The binder covered a mostly helical patch of a bacterial carboxymuconolactone decarboxylase-like domain-containing protein, where a strip of hydrophobic side chains ran between positively charged ones. Every structure and binding effect described here was predicted by computation, and none was measured.

Target sequence: MTFIPQPPRIPFLLKVGILLSERITGKIMLPPRILSWYPKAAIGSGVMEAFVAHEDGRMDKRMLKLIRMTASYTVACPFCVDMNSHEYRKHGITDEEAQSLRGDVENVSSFSEREKLAIAYTRLISATPLKFHPDMVDKVKAAFTEREFVILASTAAQVNFWARLIQGLGIPPAGFGD

Starting design, a 76-residue minibinder: SRERLRRLKAELARLKAEVIRVGTGGVSPDLARDGRLAVAFIRATLADPNVTEDMVEIAIILARDLIRLLREARAQ

In silico complex, binder last:
């Protein structure tokens, strides 16, 4: 199922954190369990998850969710799609909007121009090769402050990081969509 | 409920006593450290007047796993 088994022993404090996250989510959290073969990786990724790309002003719950869903669909990571699309309605995203993130968003009138730009940026950063046209950068700078741009970029990059790590270890979706 | 929480706390207190009784003599430094951390965590859990059933259940799981590991290590 996974490429490697869970370690037979997880260091105590790391296991506390894992069990707490499993109680909160109601799901087995295989990523930190598998990463616990090398506790520095489990701790480092956990710190990144705890502190990076949280809501801040206009980079609110809805905007962050749109970025995470868009990145997940673009990299085609099943675990990421399962987790990041979970309960999107609670983040103010309609079913029509969620469906559109797999395709053409330009004709969805409920997205603001800022949101369409964030989606386009996220698609770009989640694709390979990554090539920025100067017009894209100028548009992002015009619509987002420097702080907001870092949040946009780091949120999208965070999903890409997990997509590589999770798929590289053969970790299946947690089952949030059940 | 209040009765279930009281029962869980009693089990956790029993498991704390068992961790201490089994002890960390002769085990690896890492496992001995986990033993000390576990006792401290259990004390904090039992001392918390606002502790939830979920937190006490987590502490029970951790204590049982640690006791198993300590017994296995001491048998060597």
């Amino acid at each position: 199922m996974t490429f490697i088994p869970q370690p037979p022993r997880i260091p105590f404090l790391l296991k506390v954190g894992i069990l707490l996250s499993e109680r909160i989510t109601g799901k087995i959290m295989l990523p930190p369990r598998i990463l616990s073969w090398y506790p520095k990786a489990a701790i480092g990724s956990g710190v990144m998850e705890a502190f990076v790309a949280h809501e801040d002003g206009r980079m609110d719950k809805r905007m962050l969710k749109l970025i995470r869903m868009t990145a997940s669909y673009t990299v085609a990571c099943p675990f990421c799609v399962d987790m990041n699309s979970h309960e999107y309605r609670k983040h103010g995203i309609t079913d029509e909007e969620a469906q559109s993130l797999r395709g053409d968003v330009e004709n969805v009138s409920s997205f603001s121009e800022r949101e369409k730009l964030a989606i386009a940026y996220t698609r770009l950063i989640s694709a390979t090769p990554l090539k920025f046209h100067p017009d894209m950068v100028d548009k992002v700078k015009a619509a987002f402050t420097e702080r907001e741009f870092v949040i946009l970029a780091s949120t999208a990059a965070q999903v890409n990081f997990w997509a590589r790590l999770i798929q590289g270890l053969g970790i299946p979706p947690a089952g949030f969509g059940d | 409920s209040r009765e279930r929480l009281r029962r869980l706390k009693a089990e956790l207190a029993r498991l704390k006593a068992e961790v201490i009784r089994v002890g960390t003599g002769g085990v690896s430094p890492d496992l001995a450290r986990d033993g000390r951390l576990a006792v401290a965590f259990i004390r904090a859990t039992l001392a918390d007047p606002n502790v939830t059933e979920d937190m006490v259940e987590i502490a029970i799981i951790l204590a049982r796993d640690l006791i198993r590991l300590l017994r296995e290590a001491r048998a060597q």

The target's strip comprised Phe12, Leu13, Val16, Leu19 and Leu20, bordered by Lys15, Arg23 and, on a loop, Arg9. The binder faced it with its second and third helices. Each candidate was made from, and compared with, the best design so far, called the template. All mutations were in the binder.

The first candidate combined Asp34 to Gly, Glu57 to Arg and Ile58 to Asn. Asp34 had paired with the target's Arg9 and touched Phe12, Glu57 had paired with Arg23, and Ile58 had rested on Leu19, Leu20 and Arg23. Predicted affinity decreased, and no reliable pose emerged. Lost charge pairs and lost hydrophobic packing were both plausible causes.

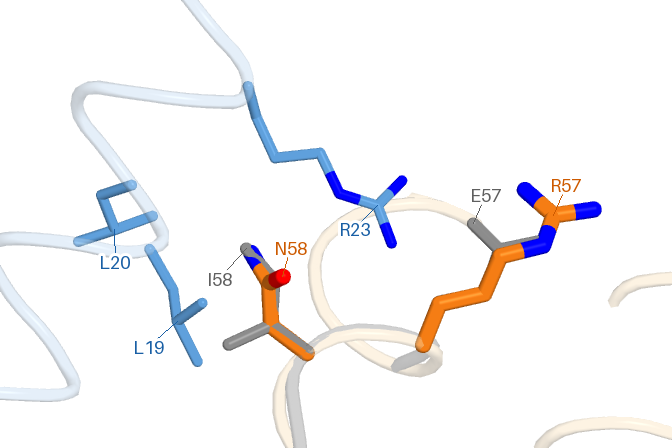
Ile58 to Asn and Glu57 to Arg near Leu19, Leu20 and Arg23, with old side chains gray, new ones orange and target residues blue. Dashes in these pictures mark polar contacts in a single prediction; the discussion ignores those that don't recur across predictions.

Glu57 to Gln, alone, neutralized a salt-bridge partner of the target's Arg23. The computed verdict on binding was about steady, and the template stayed. Gln57 hydrogen-bonded to Arg23 and packed against it, apparently replacing the charge pair adequately.

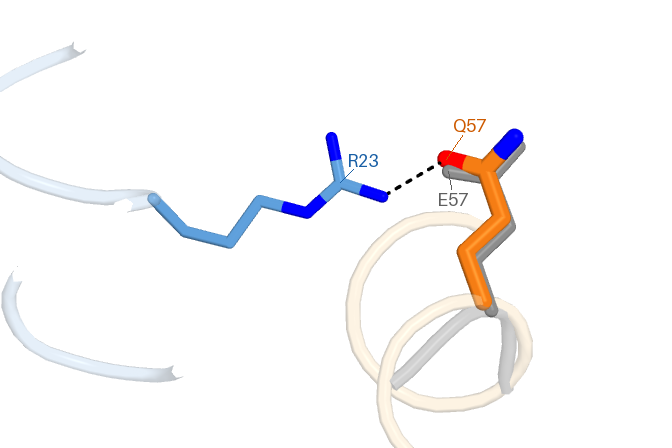
Glu57 to Gln beside the target's Arg23.

Ala38 to Ile came with Asp54 to Tyr. Ala38 had sat against the target's Phe12, and Asp54 had formed a salt bridge with Arg23. The predicted effect was a reduction in binding, with the binder's placement uncertain. Crowding at Phe12 or the missing acid could have been responsible.

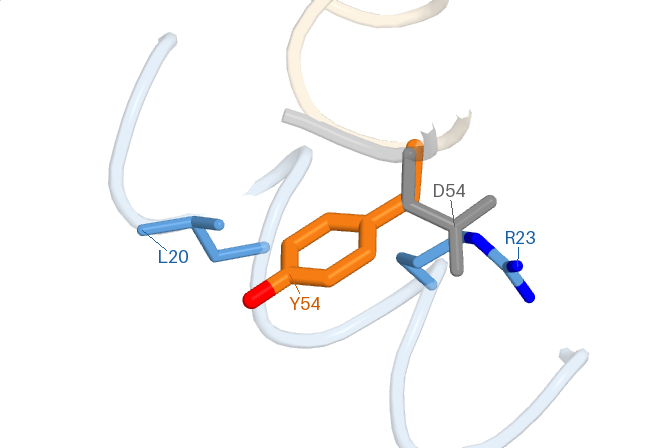
Asp54 to Tyr near the target's Leu20 and Arg23.

Ala38 to Leu changed only the methyl group facing the target's Phe12. The model returned impaired binding and no dependable arrangement of the chains. The space beside that ring probably suited only a small residue.

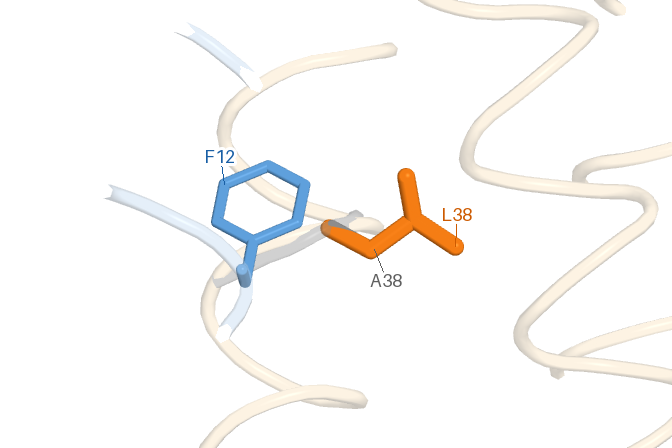
Ala38 to Leu beside the target's Phe12.

Asp30 to Val, Leu37 to Ile and Glu57 to Ile followed together. Asp30 had grazed the target's Arg9, Leu37 had covered Phe12 and Leu13, and Glu57 had paired with Arg23. The candidate showed reduced predicted binding and could not be placed with confidence. Removing acids near the arginines may have hurt, as may putting β-branched residues into helices.

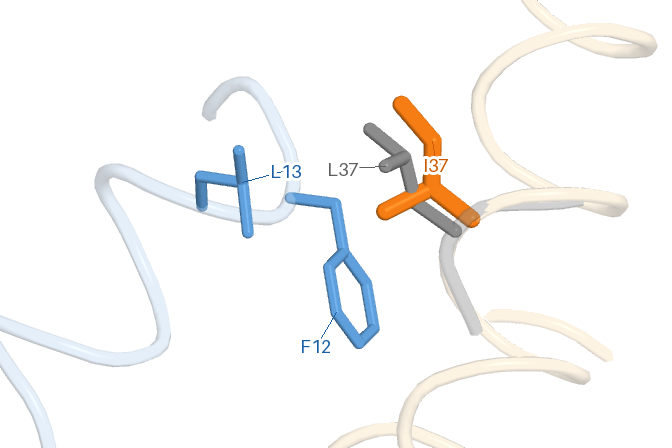
Leu37 to Ile beside the target's Phe12 and Leu13.

Asp30 to Asn altered a residue at the fringe of the target's Arg9. The modelled interaction was weakened, and the pose became doubtful. Since the amide kept nearly the same shape, the negative charge seemed to matter despite the slight contact.

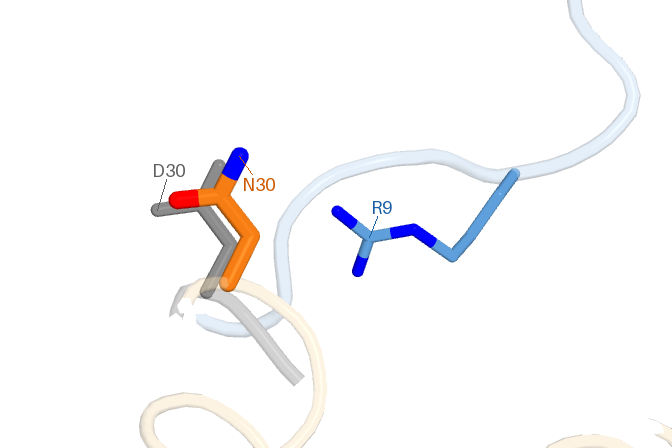
Asp30 to Asn near the target's Arg9.

Asp65 to Tyr replaced the salt-bridge partner of the target's Lys15. Expected affinity fell, with no trustworthy complex. A bulky neutral ring presumably could not substitute for a carboxylate beside the lysine.

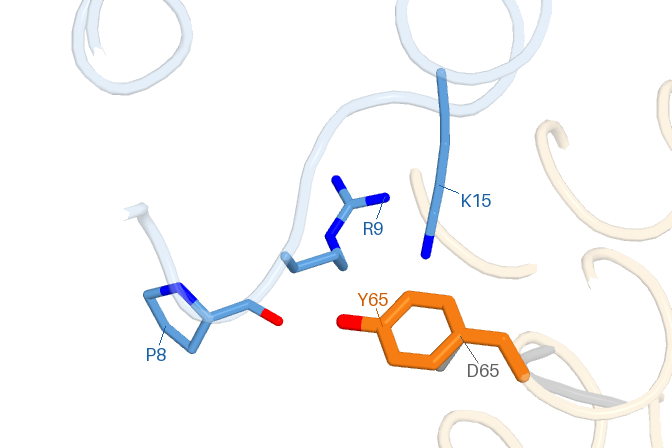
Asp65 to Tyr near the target's Pro8, Arg9 and Lys15.

Leu37 to Tyr changed a side chain lying on the target's Phe12 and Leu13. The verdict was improved predicted binding, and this became the template. Tyr37 kept the same partners, so contacts alone did not explain the gain. The position may have welcomed a side chain that could pack while offering a polar end to solvent.

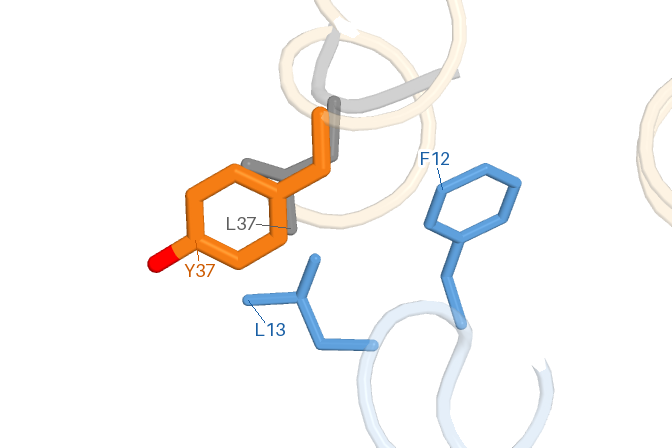
Leu37 to Tyr beside the target's Phe12 and Leu13.

Ala38 to Val was paired with Leu62 to Pro. Ala38 had touched the target's Phe12, while Leu62 had nestled among Phe12, Lys15, Val16 and Leu19. The computed effect on binding was a large reduction, leaving no credible pose. Proline likely disrupted the third helix, and valine may have added crowding.

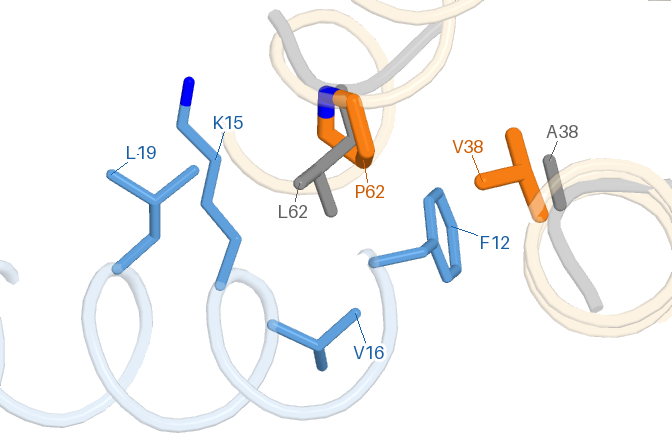
Leu62 to Pro and Ala38 to Val near the target's Phe12, Lys15, Val16 and Leu19.

Phe41 to Tyr came with Met55 to Ile. Phe41 had packed against the target's Phe12 and Val16, and Met55 against Leu20. The model gave greatly improved binding, and both mutations joined Tyr37 in the template. Tyr41 preserved the ring's contacts, while Ile55 only brushed Leu20. The contacts did not account for the gain, and neither mutation could be credited alone.

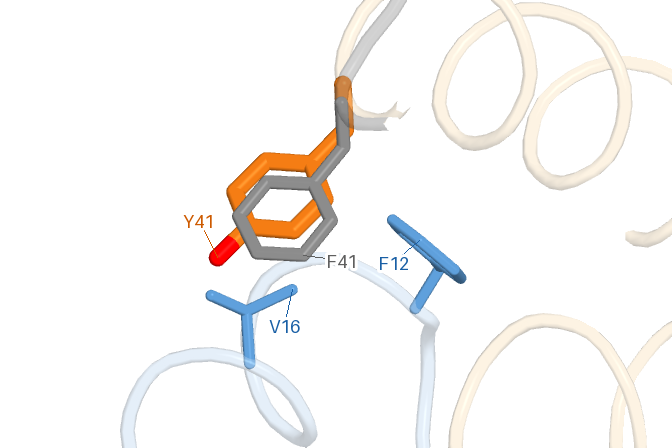
Phe41 to Tyr beside the target's Phe12 and Val16.

Glu53 to Ala accompanied Ile61 to Gln. Glu53 had made no consistent target contact, and Ile61 had lightly touched Leu19 and Arg23. The candidate showed sharply reduced predicted binding, and its position was unresolved. Ile61 may have supported the hydrophobic face more than its light contacts suggested.

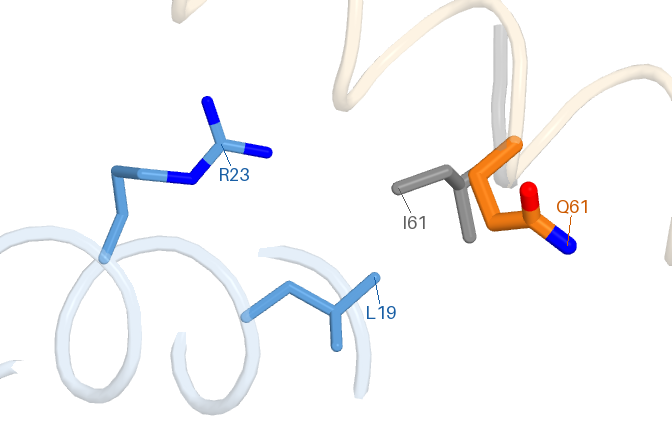
Ile61 to Gln near the target's Leu19 and Arg23.

Leu31 to Glu was combined with Leu62 to Phe. Leu31 had skimmed the target's Arg9, and Leu62 had sat amid Phe12, Lys15, Val16 and Leu19. The modelled interaction was much weakened, with no convincing docking arrangement. A rigid ring may have overfilled the leucine's site.

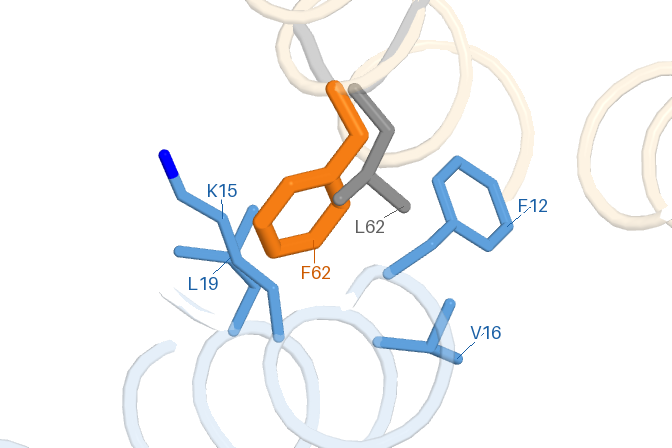
Leu62 to Phe among the target's Phe12, Lys15, Val16 and Leu19.

Leu31 to Glu returned with Tyr37 to Phe and Ile55 to His. The old residues had, respectively, grazed the target's Arg9, packed on Phe12 and Leu13, and brushed Leu20. Predicted affinity decreased. Glu31 still grazed Arg9, but Phe37 kept only Leu13, His55 had no steady partner, and the binder's Ile58 lost Leu19. Thinner packing was a likely cause. That a pose survived with Glu31 also cast suspicion on Phe62 in the preceding candidate.

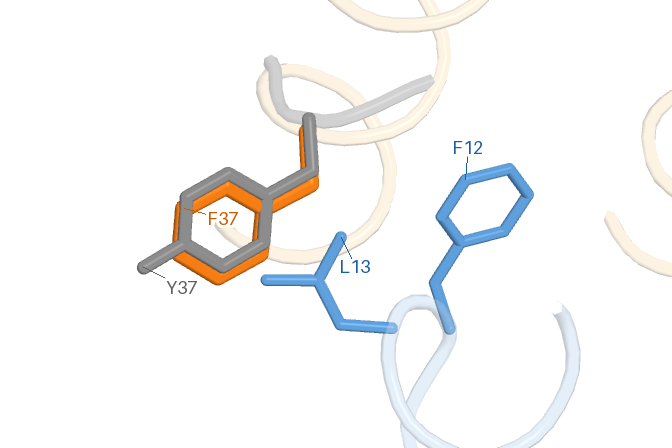
Tyr37 to Phe near the target's Phe12 and Leu13.

Asp34 to Leu came with Ile61 to Phe. In this template, Asp34 had paired with the target's Arg9, touched Pro11 and Phe12, and hydrogen-bonded to the Phe12 backbone; Ile61 had skirted Leu19 and Arg23. The computed binding verdict was far worse, and the pose was unreliable. Leucine could supply neither polar interaction, though the added bulk at 61 may also have contributed.

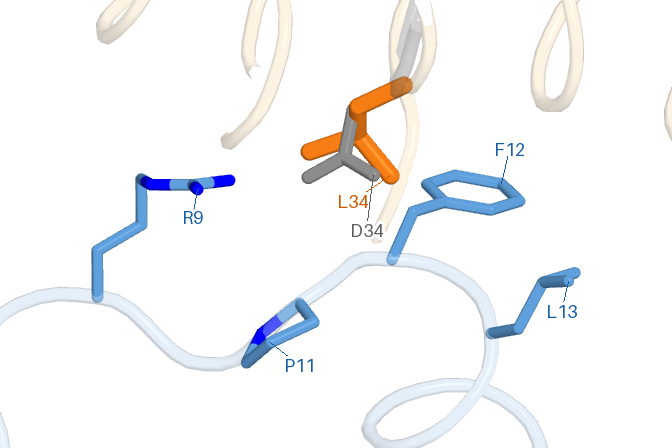
Asp34 to Leu near the target's Arg9, Pro11, Phe12 and Leu13.

Leu66 to Ile changed a residue with no lasting target contact. The predicted effect was a reduction in binding. Ile66 also stayed clear of the target, so any cause was probably indirect, perhaps in the packing of the binder's own helices.

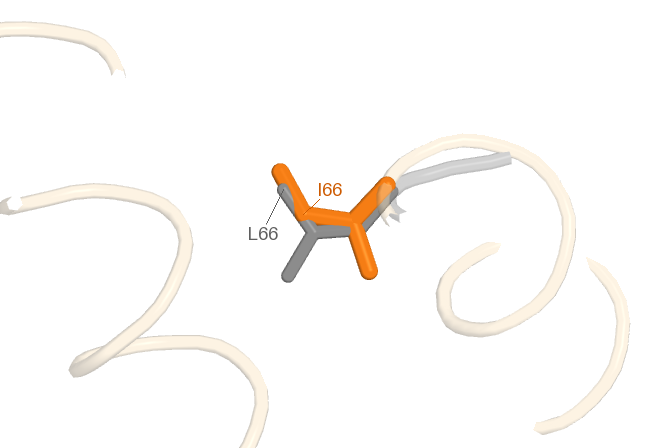
Leu66 to Ile, with no target residue near enough to be drawn.

Thr24 to Ser, Tyr37 to Asp and Val51 to Ala were made together. Only Tyr37 had steadily touched the target, at Phe12 and Leu13. The model reported improved binding, and all three entered the template. Asp37 kept both partners, while Ser24 and Ala51 remained out of contact. Elsewhere, the binder's Asp30 gained packing and a salt bridge with Arg9, as Asp34 lost Pro11 and Ile58 lost Leu20. The new charge pair may have outweighed those losses, but no single mutation could be credited.

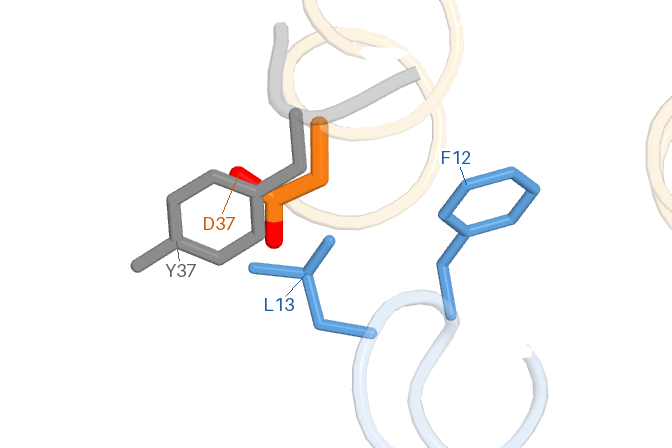
Tyr37 to Asp beside the target's Phe12 and Leu13.

Asp30 to Ala was joined by Ala38 to Ile and Ile55 to Val. Asp30 had paired with the target's Arg9, Ala38 had abutted Phe12, and Ile55 had just reached Leu20. The candidate showed much lower predicted binding and no well-defined pose. This agreed with the earlier costs of neutralizing position 30 and enlarging position 38.

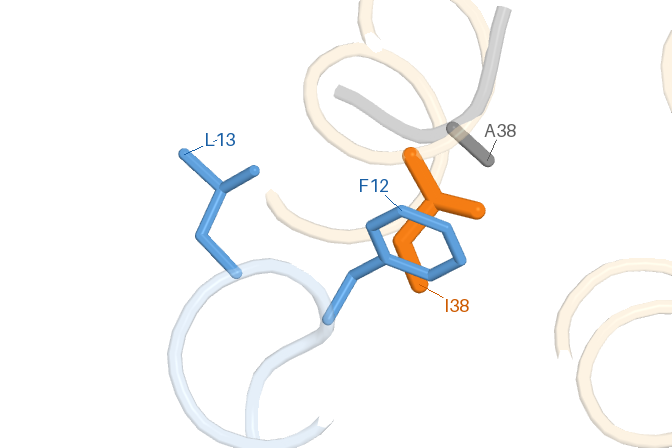
Ala38 to Ile near the target's Phe12 and Leu13.

Asp34 to His came with Ile58 to Met. Asp34 had engaged the target's Arg9 and both the backbone and side chain of Phe12, and Ile58 had rested on Leu19 and Arg23. The modelled interaction was greatly weakened, and the binder's location was uncertain. Histidine lacked the charge to pair with Arg9, and flexible methionine may have packed less well.

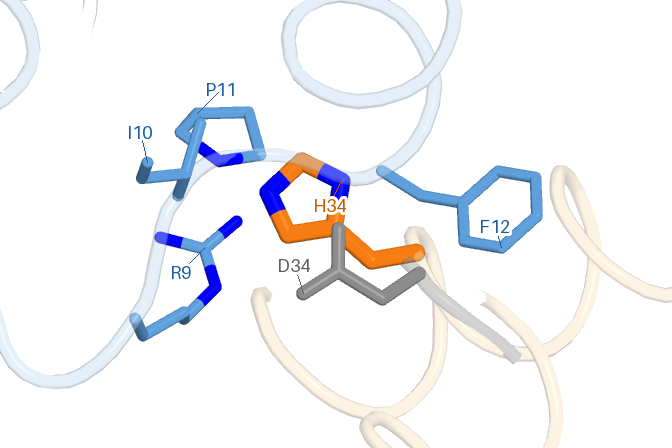
Asp34 to His near the target's Arg9, Ile10, Pro11 and Phe12.

The best design overall carried Thr24 to Ser, Leu37 to Asp, Phe41 to Tyr, Val51 to Ala and Met55 to Ile. Its predicted binding was far better than the starting design's, and its interface was modelled with confidence.

Final design: SRERLRRLKAELARLKAEVIRVGSGGVSPDLARDGRDAVAYIRATLADPNATEDIVEIAIILARDLIRLLREARAQ

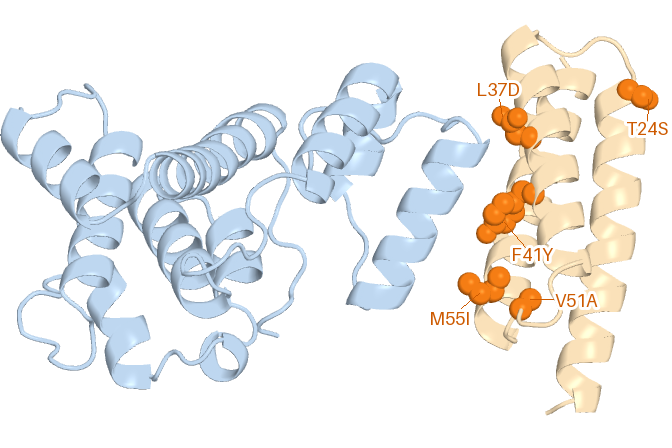
The whole final complex, with the target pale blue, the binder pale orange and side chains differing from the start as orange spheres.

The predictions favored a snug cover for the target's hydrophobic strip: small Ala38 against Phe12, aromatic Tyr41 over Phe12 and Val16, Leu62 among Phe12, Lys15, Val16 and Leu19, and Ile58 on Leu19 and Arg23. The binder's position 37 did best with tyrosine or aspartate, the latter seen only alongside other mutations. Around this core, they favored acids facing the target's positive charges: Asp30 and Asp34 at Arg9, where Leu69 also packed, Asp65 at Lys15, and Asp54 at Arg23. Neutral glutamine was tolerated at 57. Single mutations argued against enlarging Ala38, removing the acid at 30 or 65, and putting isoleucine at 66. With less certainty, combined mutations argued against replacing Asp34, Asp54, Ile58 or Ile61, and against proline or an aromatic ring at 62.